The target is the UPF0122 protein ACL_0348 from Acholeplasmataceae.

Target sequence: MENLEKTEYLNTLYSFYSELLTDKQQAYYTNYYHMDLTLQEIADIFDVSRNAVHTQLKNVEQILNNFEAKLKLVETSQKRSKLLDQLESTKDLKYIDELRKLDE

Starting nanobody, numbered sequentially along its chain: EVQLVESGGGLVQPGGSLTLSCAASGFTINTPLAAWYRQAPGKKRELVAGINQDGTAIYDDSVKGRFTISRDNAKNSVYLQMNSLRAEDTAVYYCARIPIRSLGKPGKVWGQGTLVTVSS

The predicted pose of the binder on its target:
Amino acid sequence: MENLEKTEYLNTLYSFYSELLTDKQQAYYTNYYHMDLTLQEIADIFDVSRNAVHTQLKNVEQILNNFEAKLKLVETSQKRSKLLDQLESTKDLKYIDELRKLDE
Amino acid sequence: EVQLVESGGGLVQPGGSLTLSCAASGFTINTPLAAWYRQAPGKKRELVAGINQDGTAIYDDSVKGRFTISRDNAKNSVYLQMNSLRAEDTAVYYCARIPIRSLGKPGKVWGQGTLVTVSS
Repeated sequence: MENLEKTEYLNTLYSFYSELLTDKQQAYYTNYYHMDLTLQEIADIFDVSRNAVHTQLKNVEQILNNFEAKLKLVETSQKRSKLLDQLESTKDLKYIDELRKLDE
Repeated sequence: EVQLVESGGGLVQPGGSLTLSCAASGFTINTPLAAWYRQAPGKKRELVAGINQDGTAIYDDSVKGRFTISRDNAKNSVYLQMNSLRAEDTAVYYCARIPIRSLGKPGKVWGQGTLVTVSS
């Protein structure tokens, strides 16, 4: 279960930050996390060792986490979604002000 | 339609400085992330720096401490201050605006590029 939650979070990070990755980093990530290829299959594609693939995947995961630590795009999107839910349920216009503050 | 126009490139000696500018027309929305990329001859385009809407920046390690990305949201512009330039910084520099999410829609919006040549 930890792996499913981790994979879901990484895919969310990827959807926000993939354009900041190199083409090679994107290919490592998508082959493993989207296409479900094994480390050995990816190693064969890139003509590298299985350990090199593992290292590249860990590096991409670290890079995605570092982007979010600094840029917080996922966090901000979640805050926006919660404020929209509160506006919808309460009809309190103060949430419009809170939504505007997120874009400052 | 959105257009990005880079300017400020040129020939500079090692150790010199340049400021690149990127002006966007036709929008202020849904691209909270902006970035500079560069592409040297024979190489793939690589990220140099990125900046979010509130001005928080990220940098490639090769330029950290020498380059500063900034933005002026009122002017719809993004800048790259490049100091202590080296021959390895020679490249075409591209400005990009990055949608909030890239799933199921057009990717980055690119400018046409501005050439920076660092040579003695």

All structures and outcomes here are computed predictions, plausible but not confirmed by measurement.

## Variant 1: Ile58Met

The starting nanobody is the first working design, and its CDR2 residue Ile58 rests against the target's Phe67, Lys70 and Leu71. Assessed with Ile58Met, the binder is predicted to underperform the working design. No reliable bound structure emerges, so it is only an inference that flexible methionine holds this helical patch less well.

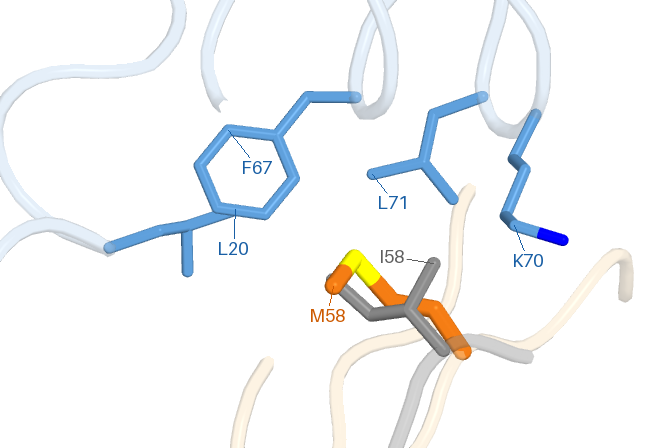
Ile58Met, with the old side chain in gray, the new one in orange, and target Leu20, Phe67, Lys70 and Leu71 in blue. Only one of the repeated predictions is pictured each time, with dashes for its possible hydrogen bonds; the description keeps to bonds found in a majority of the models.

## Variant 2: Arg101His

In the binder's CDR3, Arg101 hydrogen-bonds to target Ser15 and lies against Phe16. Relative to the working design, Arg101His leaves the modelled association about the same and is not kept. Histidine finds no lasting partner, but binder Gln53 now meets target Asp103, and binder Ile100 meets target Leu73. These gains may offset the loss, or the arginine may contribute little.

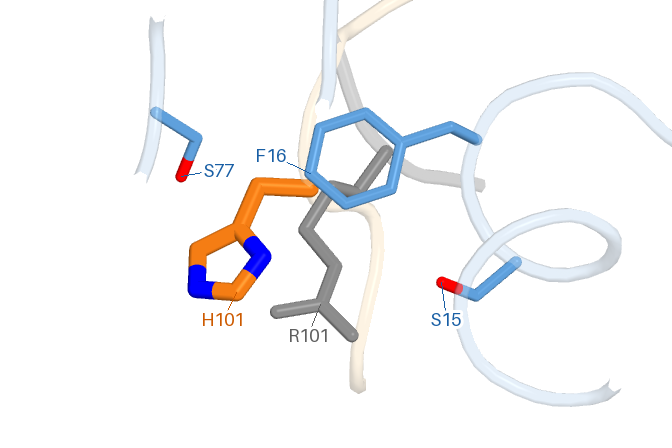
Arg101His with target Ser15, Phe16 and Ser77.

## Variant 3: Arg101Tyr and Leu103Thr

Two CDR3 swaps replace Arg101, which contacts target Ser15 and Phe16, and Leu103, which has no consistent partner. Given Arg101Tyr and Leu103Thr, the variant is expected to roughly equal the working design, and neither is kept. Tyr101 only grazes target Arg80, while Thr103 remains unengaged, suggesting that neither position anchors the binder.

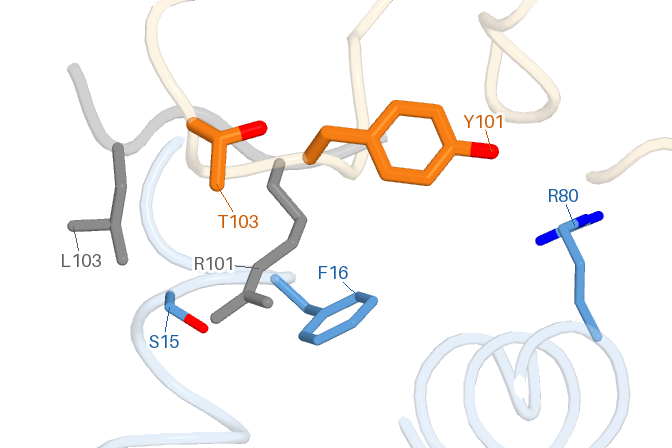
Arg101Tyr and Leu103Thr with target Ser15, Phe16 and Arg80.

## Variant 4: Ile58Tyr

Tyrosine replaces binder Ile58 against target Phe67, Lys70 and Leu71. Ile58Tyr is predicted to weaken binding, so isoleucine stays. The variant cannot be placed on the target with confidence. One possible cost is bringing a hydroxyl onto a largely nonpolar patch without a hydrogen-bond partner.

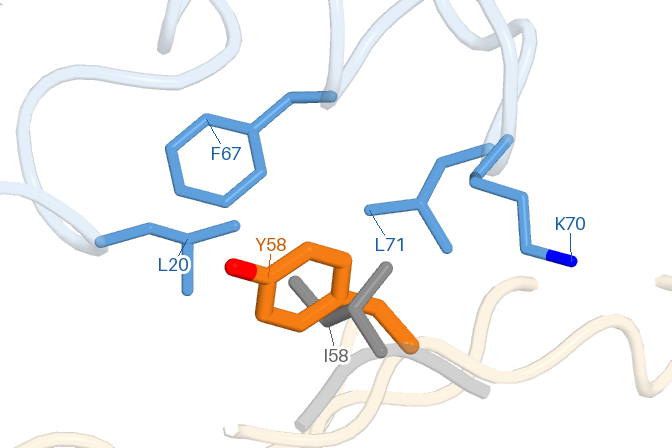
Ile58Tyr with target Leu20, Phe67, Lys70 and Leu71.

## Variant 5: Ile100Val

Binder Ile100 leans on target Phe16. The CDR3 swap Ile100Val leaves predicted binding essentially as is, and is not adopted. Valine, one carbon smaller, no longer keeps hold of Phe16, which suggests that this contact adds little.

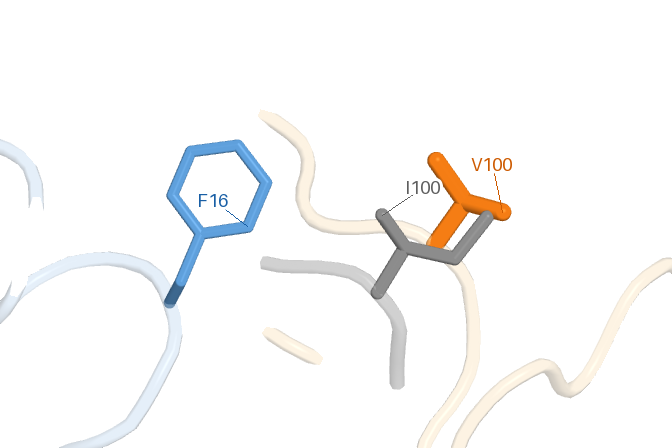
Ile100Val with target Phe16.

## Variant 6: Thr56Asp

Thr56, in the binder's CDR2, just brushes target Lys70 and Leu71. The predicted affinity of the Thr56Asp variant comes out ahead, making it the working design. Aspartate keeps the same light contacts, while binder Ile100 gains target Leu73. A small, more polar side chain may suit this edge of the site, but the local contacts do not explain the gain.

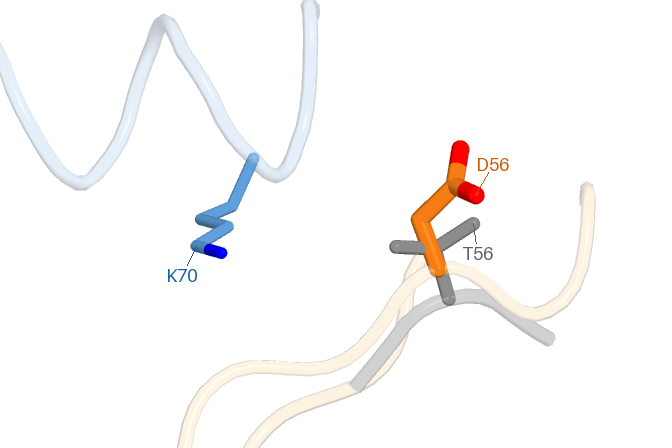
Thr56Asp with target Lys70.

## Variant 7: Asp56Phe

The binder's new Asp56 sits at the fringe of target Lys70 and Leu71. Assessed with Asp56Phe, the binder is predicted to underperform the working design by a wide margin, so aspartate stays. There is no dependable bound structure to inspect. A bulky, nonpolar ring may crowd a spot better suited to small polar groups.

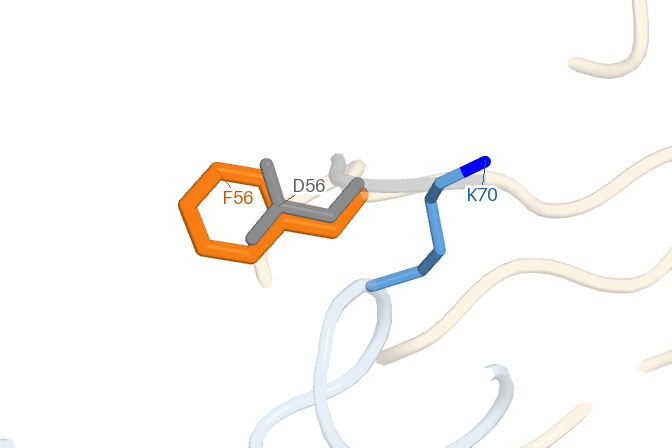
Asp56Phe with target Lys70.

## Variant 8: Lys108His

Lys108, in the binder's CDR3, lies along target Glu19, forming a salt bridge with it and a hydrogen bond to its backbone. Relative to the working design, Lys108His makes little difference to the computed association and is set aside. Histidine still rests on Glu19 but loses both polar interactions. They may be worth little here, as is common where water competes for charged groups.

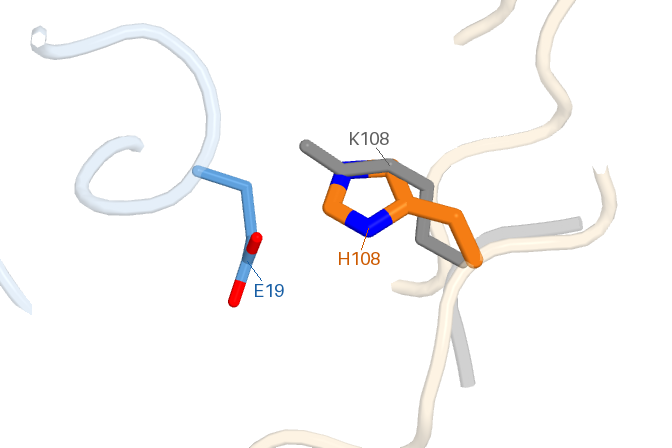
Lys108His with target Glu19.

## Variant 9: Asp54Ser

Asp54, in the binder's CDR2, makes glancing contact with target Glu104. Given Asp54Ser, the variant is expected to surpass the working design in binding, and it takes over that role. Serine skims target Leu102, Asp103 and Glu104. Binder Gln53 settles against target Asp103, while binder Ile100 loses target Leu73. Removing a negative charge beside two acidic target residues probably relieves repulsion.

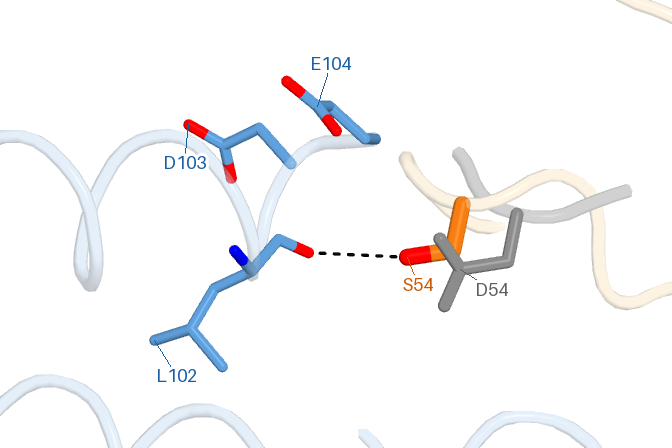
Asp54Ser with target Leu102, Asp103 and Glu104.

## Variant 10: Gln53Ser

In the working design, now carrying Asp56 and Ser54, the CDR2 residue Gln53 contacts target Asp103. Gln53Ser is predicted to leave binding about unchanged, so glutamine stays. Serine only brushes target Asp103 and Glu104, and binder Pro32 gains firmer contact with target Leu73. Glutamine's longer reach appears dispensable.

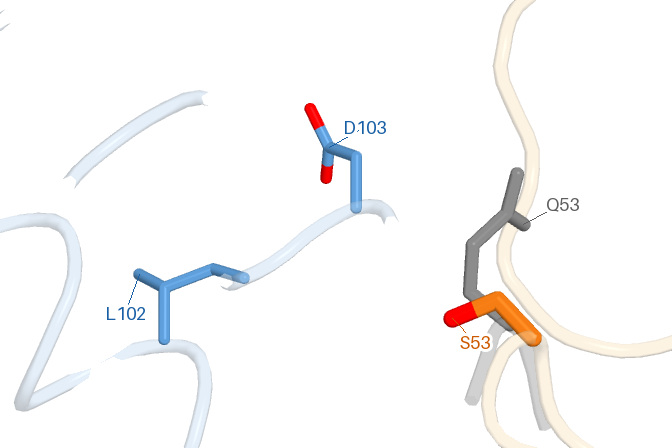
Gln53Ser with target Leu102 and Asp103.

## Variant 11: Leu33Asn

Binder Leu33 nestles against target Leu20 and Leu73. The CDR1 swap Leu33Asn sharply weakens predicted binding and is dropped. The variant's placement on the target is uncertain. Asparagine is close to leucine in size, so the likely problem is a polar amide facing leucine side chains that cannot hydrogen-bond with it.

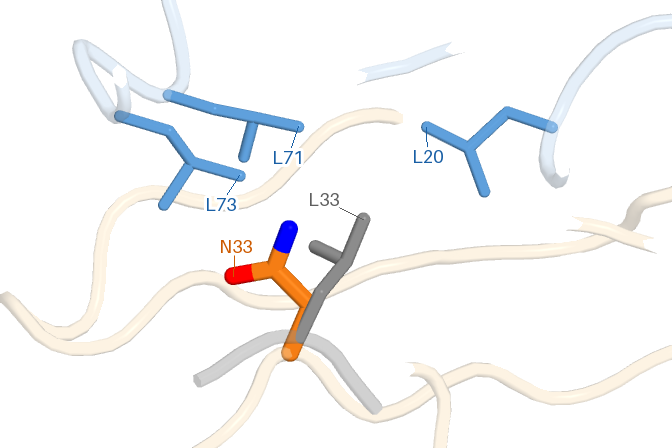
Leu33Asn, laid onto the working design's pose, with target Leu20, Leu71 and Leu73.

## Variant 12: Asp56Ser

Binder Asp56 lightly touches target Lys70 and Leu71. Set against the working design, the computed affinity of the Asp56Ser variant comes out about even, and aspartate stays. Serine makes the same faint contacts, suggesting that small size and polarity matter more here than negative charge.

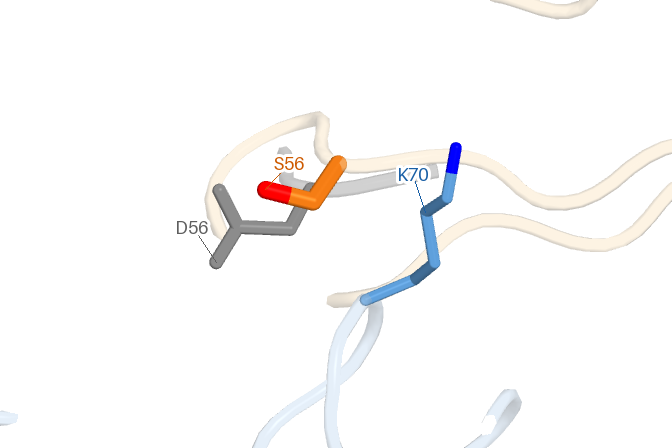
Asp56Ser with target Lys70.

## Variant 13: Leu33Phe and Ser54Glu

Binder Leu33 sits against target Leu20 and Leu73, while binder Ser54 skims target Leu102, Asp103 and Glu104. Assessed with Leu33Phe and Ser54Glu, the binder is predicted to fall far below the working design, and both swaps are dropped. No trustworthy complex results. Phenylalanine may overfill the space by the leucines, and glutamate may restore repulsion from the acidic loop, but their effects cannot be separated.

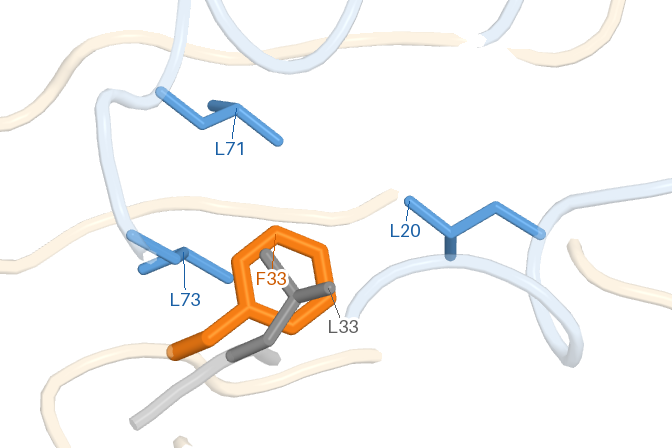
Leu33Phe with target Leu20, Leu71 and Leu73.

## Variant 14: Pro32Met and Ala57Lys

The binder's Pro32, in CDR1, grazes target Leu73, and its Ala57, in CDR2, grazes target Lys70 and Leu71. Relative to the working design, Pro32Met with Ala57Lys weakens the modelled association, so neither is kept.

Met32 has no stable partner, and Lys57 touches the target as lightly as alanine does. Binder Asp56 now presses on target Leu71 and binder Pro99 on target Glu19, gains that do not explain the decline. Losing proline's rigidity or adding positive charge near target Lys70 could be responsible.

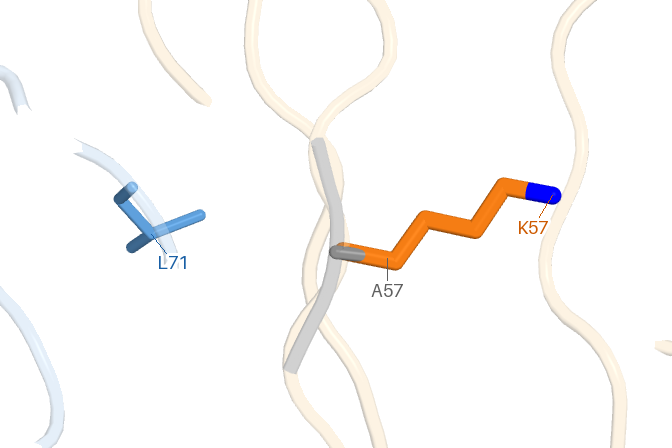
Ala57Lys with target Leu71.

## Variant 15: Arg101His in a new background

In the present working design, binder Arg101 only brushes target Ser15. Given Arg101His, the variant is expected to roughly match the working design, and arginine stays. This time histidine lies against target Phe16. Contacts that shift without changing the outcome again suggest a tolerant position.

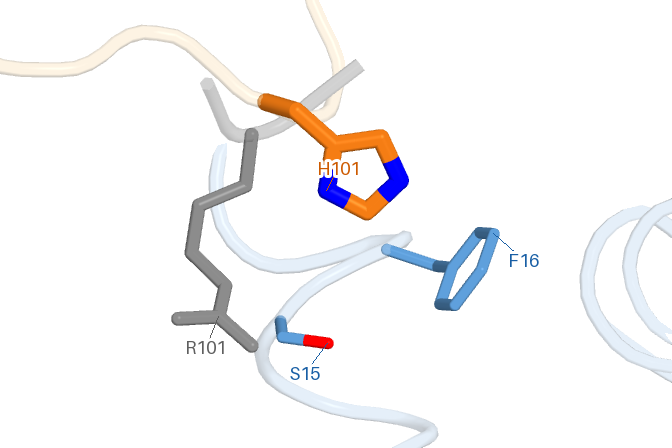
Arg101His with target Ser15 and Phe16.

## Variant 16: Leu33Ile and Ile58Trp

Binder Leu33 contacts target Leu20 and Leu73, and binder Ile58 contacts target Phe67, Lys70 and Leu71. Together, Leu33Ile and Ile58Trp are predicted to strengthen binding, and both enter the working design.

Ile33 keeps target Leu73 and trades Leu20 for Leu71, while Trp58 retains its position's partners and extends to target Asn66. Binder Pro32 closes on target Leu73, and framework Leu47 gains target Phe67. Framework Tyr37 loses its hydrogen bond to the backbone of target Glu19. Tryptophan's broad, rigid ring may cover the helix more fully while isoleucine preserves the nonpolar fit nearby, but neither swap can be credited alone.

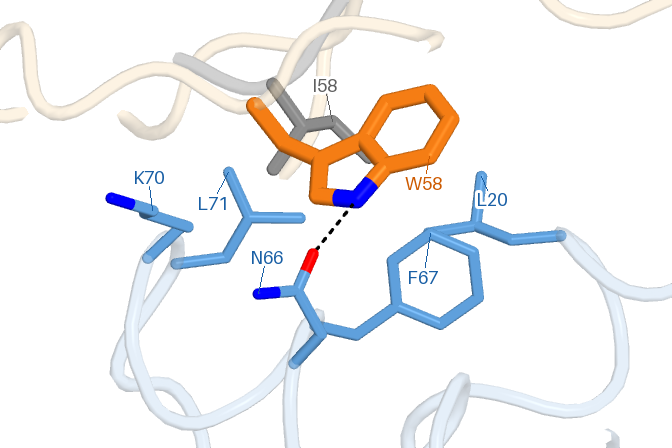
Ile58Trp with target Leu20, Asn66, Phe67, Lys70 and Leu71.

## The resulting design and the target's preferences

Variant 16 is the best overall. It carries Leu33Ile, Asp54Ser, Thr56Asp and Ile58Trp, and is predicted to bind far better than the start, in a confidently modelled complex.

Final sequence: EVQLVESGGGLVQPGGSLTLSCAASGFTINTPIAAWYRQAPGKKRELVAGINQSGDAWYDDSVKGRFTISRDNAKNSVYLQMNSLRAEDTAVYYCARIPIRSLGKPGKVWGQGTLVTVSS

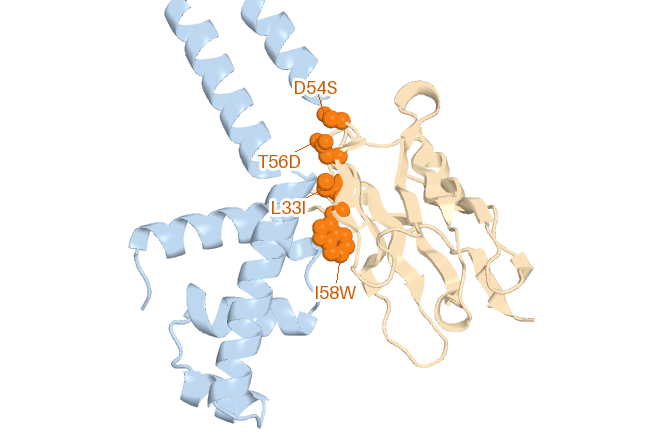
The final complex, with the target in pale blue, the binder in pale orange, and side chains that differ from the start as orange spheres.

The predictions favor a binder that covers the nonpolar patch formed by target Leu20, Phe67, Leu71 and Leu73. Binder positions 33 and 58 appear to carry this interface, supported by Pro32 and Leu47. Position 33 suits a branched aliphatic side chain, and the best pairing tried is Ile33 with Trp58. Shape seems to matter at 58, since methionine and tyrosine both trail isoleucine.

At the rim, the predictions favor small polar residues. In the final complex, binder Ser54 hydrogen-bonds to the backbone of target Glu104. Binder Asp56 forms a salt bridge with target Lys72, although serine does about as well in an earlier background. Binder Asn52 hydrogen-bonds to the backbone of target Leu71, and binder Ile98 contacts target Glu19 and Leu20, but neither is varied. Binder positions 53, 100, 101, 103 and 108 tolerate the swaps tried without improving.

The predictions argue most clearly against asparagine at binder position 33 and phenylalanine at 56. They also disfavor Leu33Phe with Ser54Glu, strongly, and Pro32Met with Ala57Lys, though only as pairs. Beside the target's acidic Asp103 and Glu104, they favor keeping binder position 54 small and free of negative charge.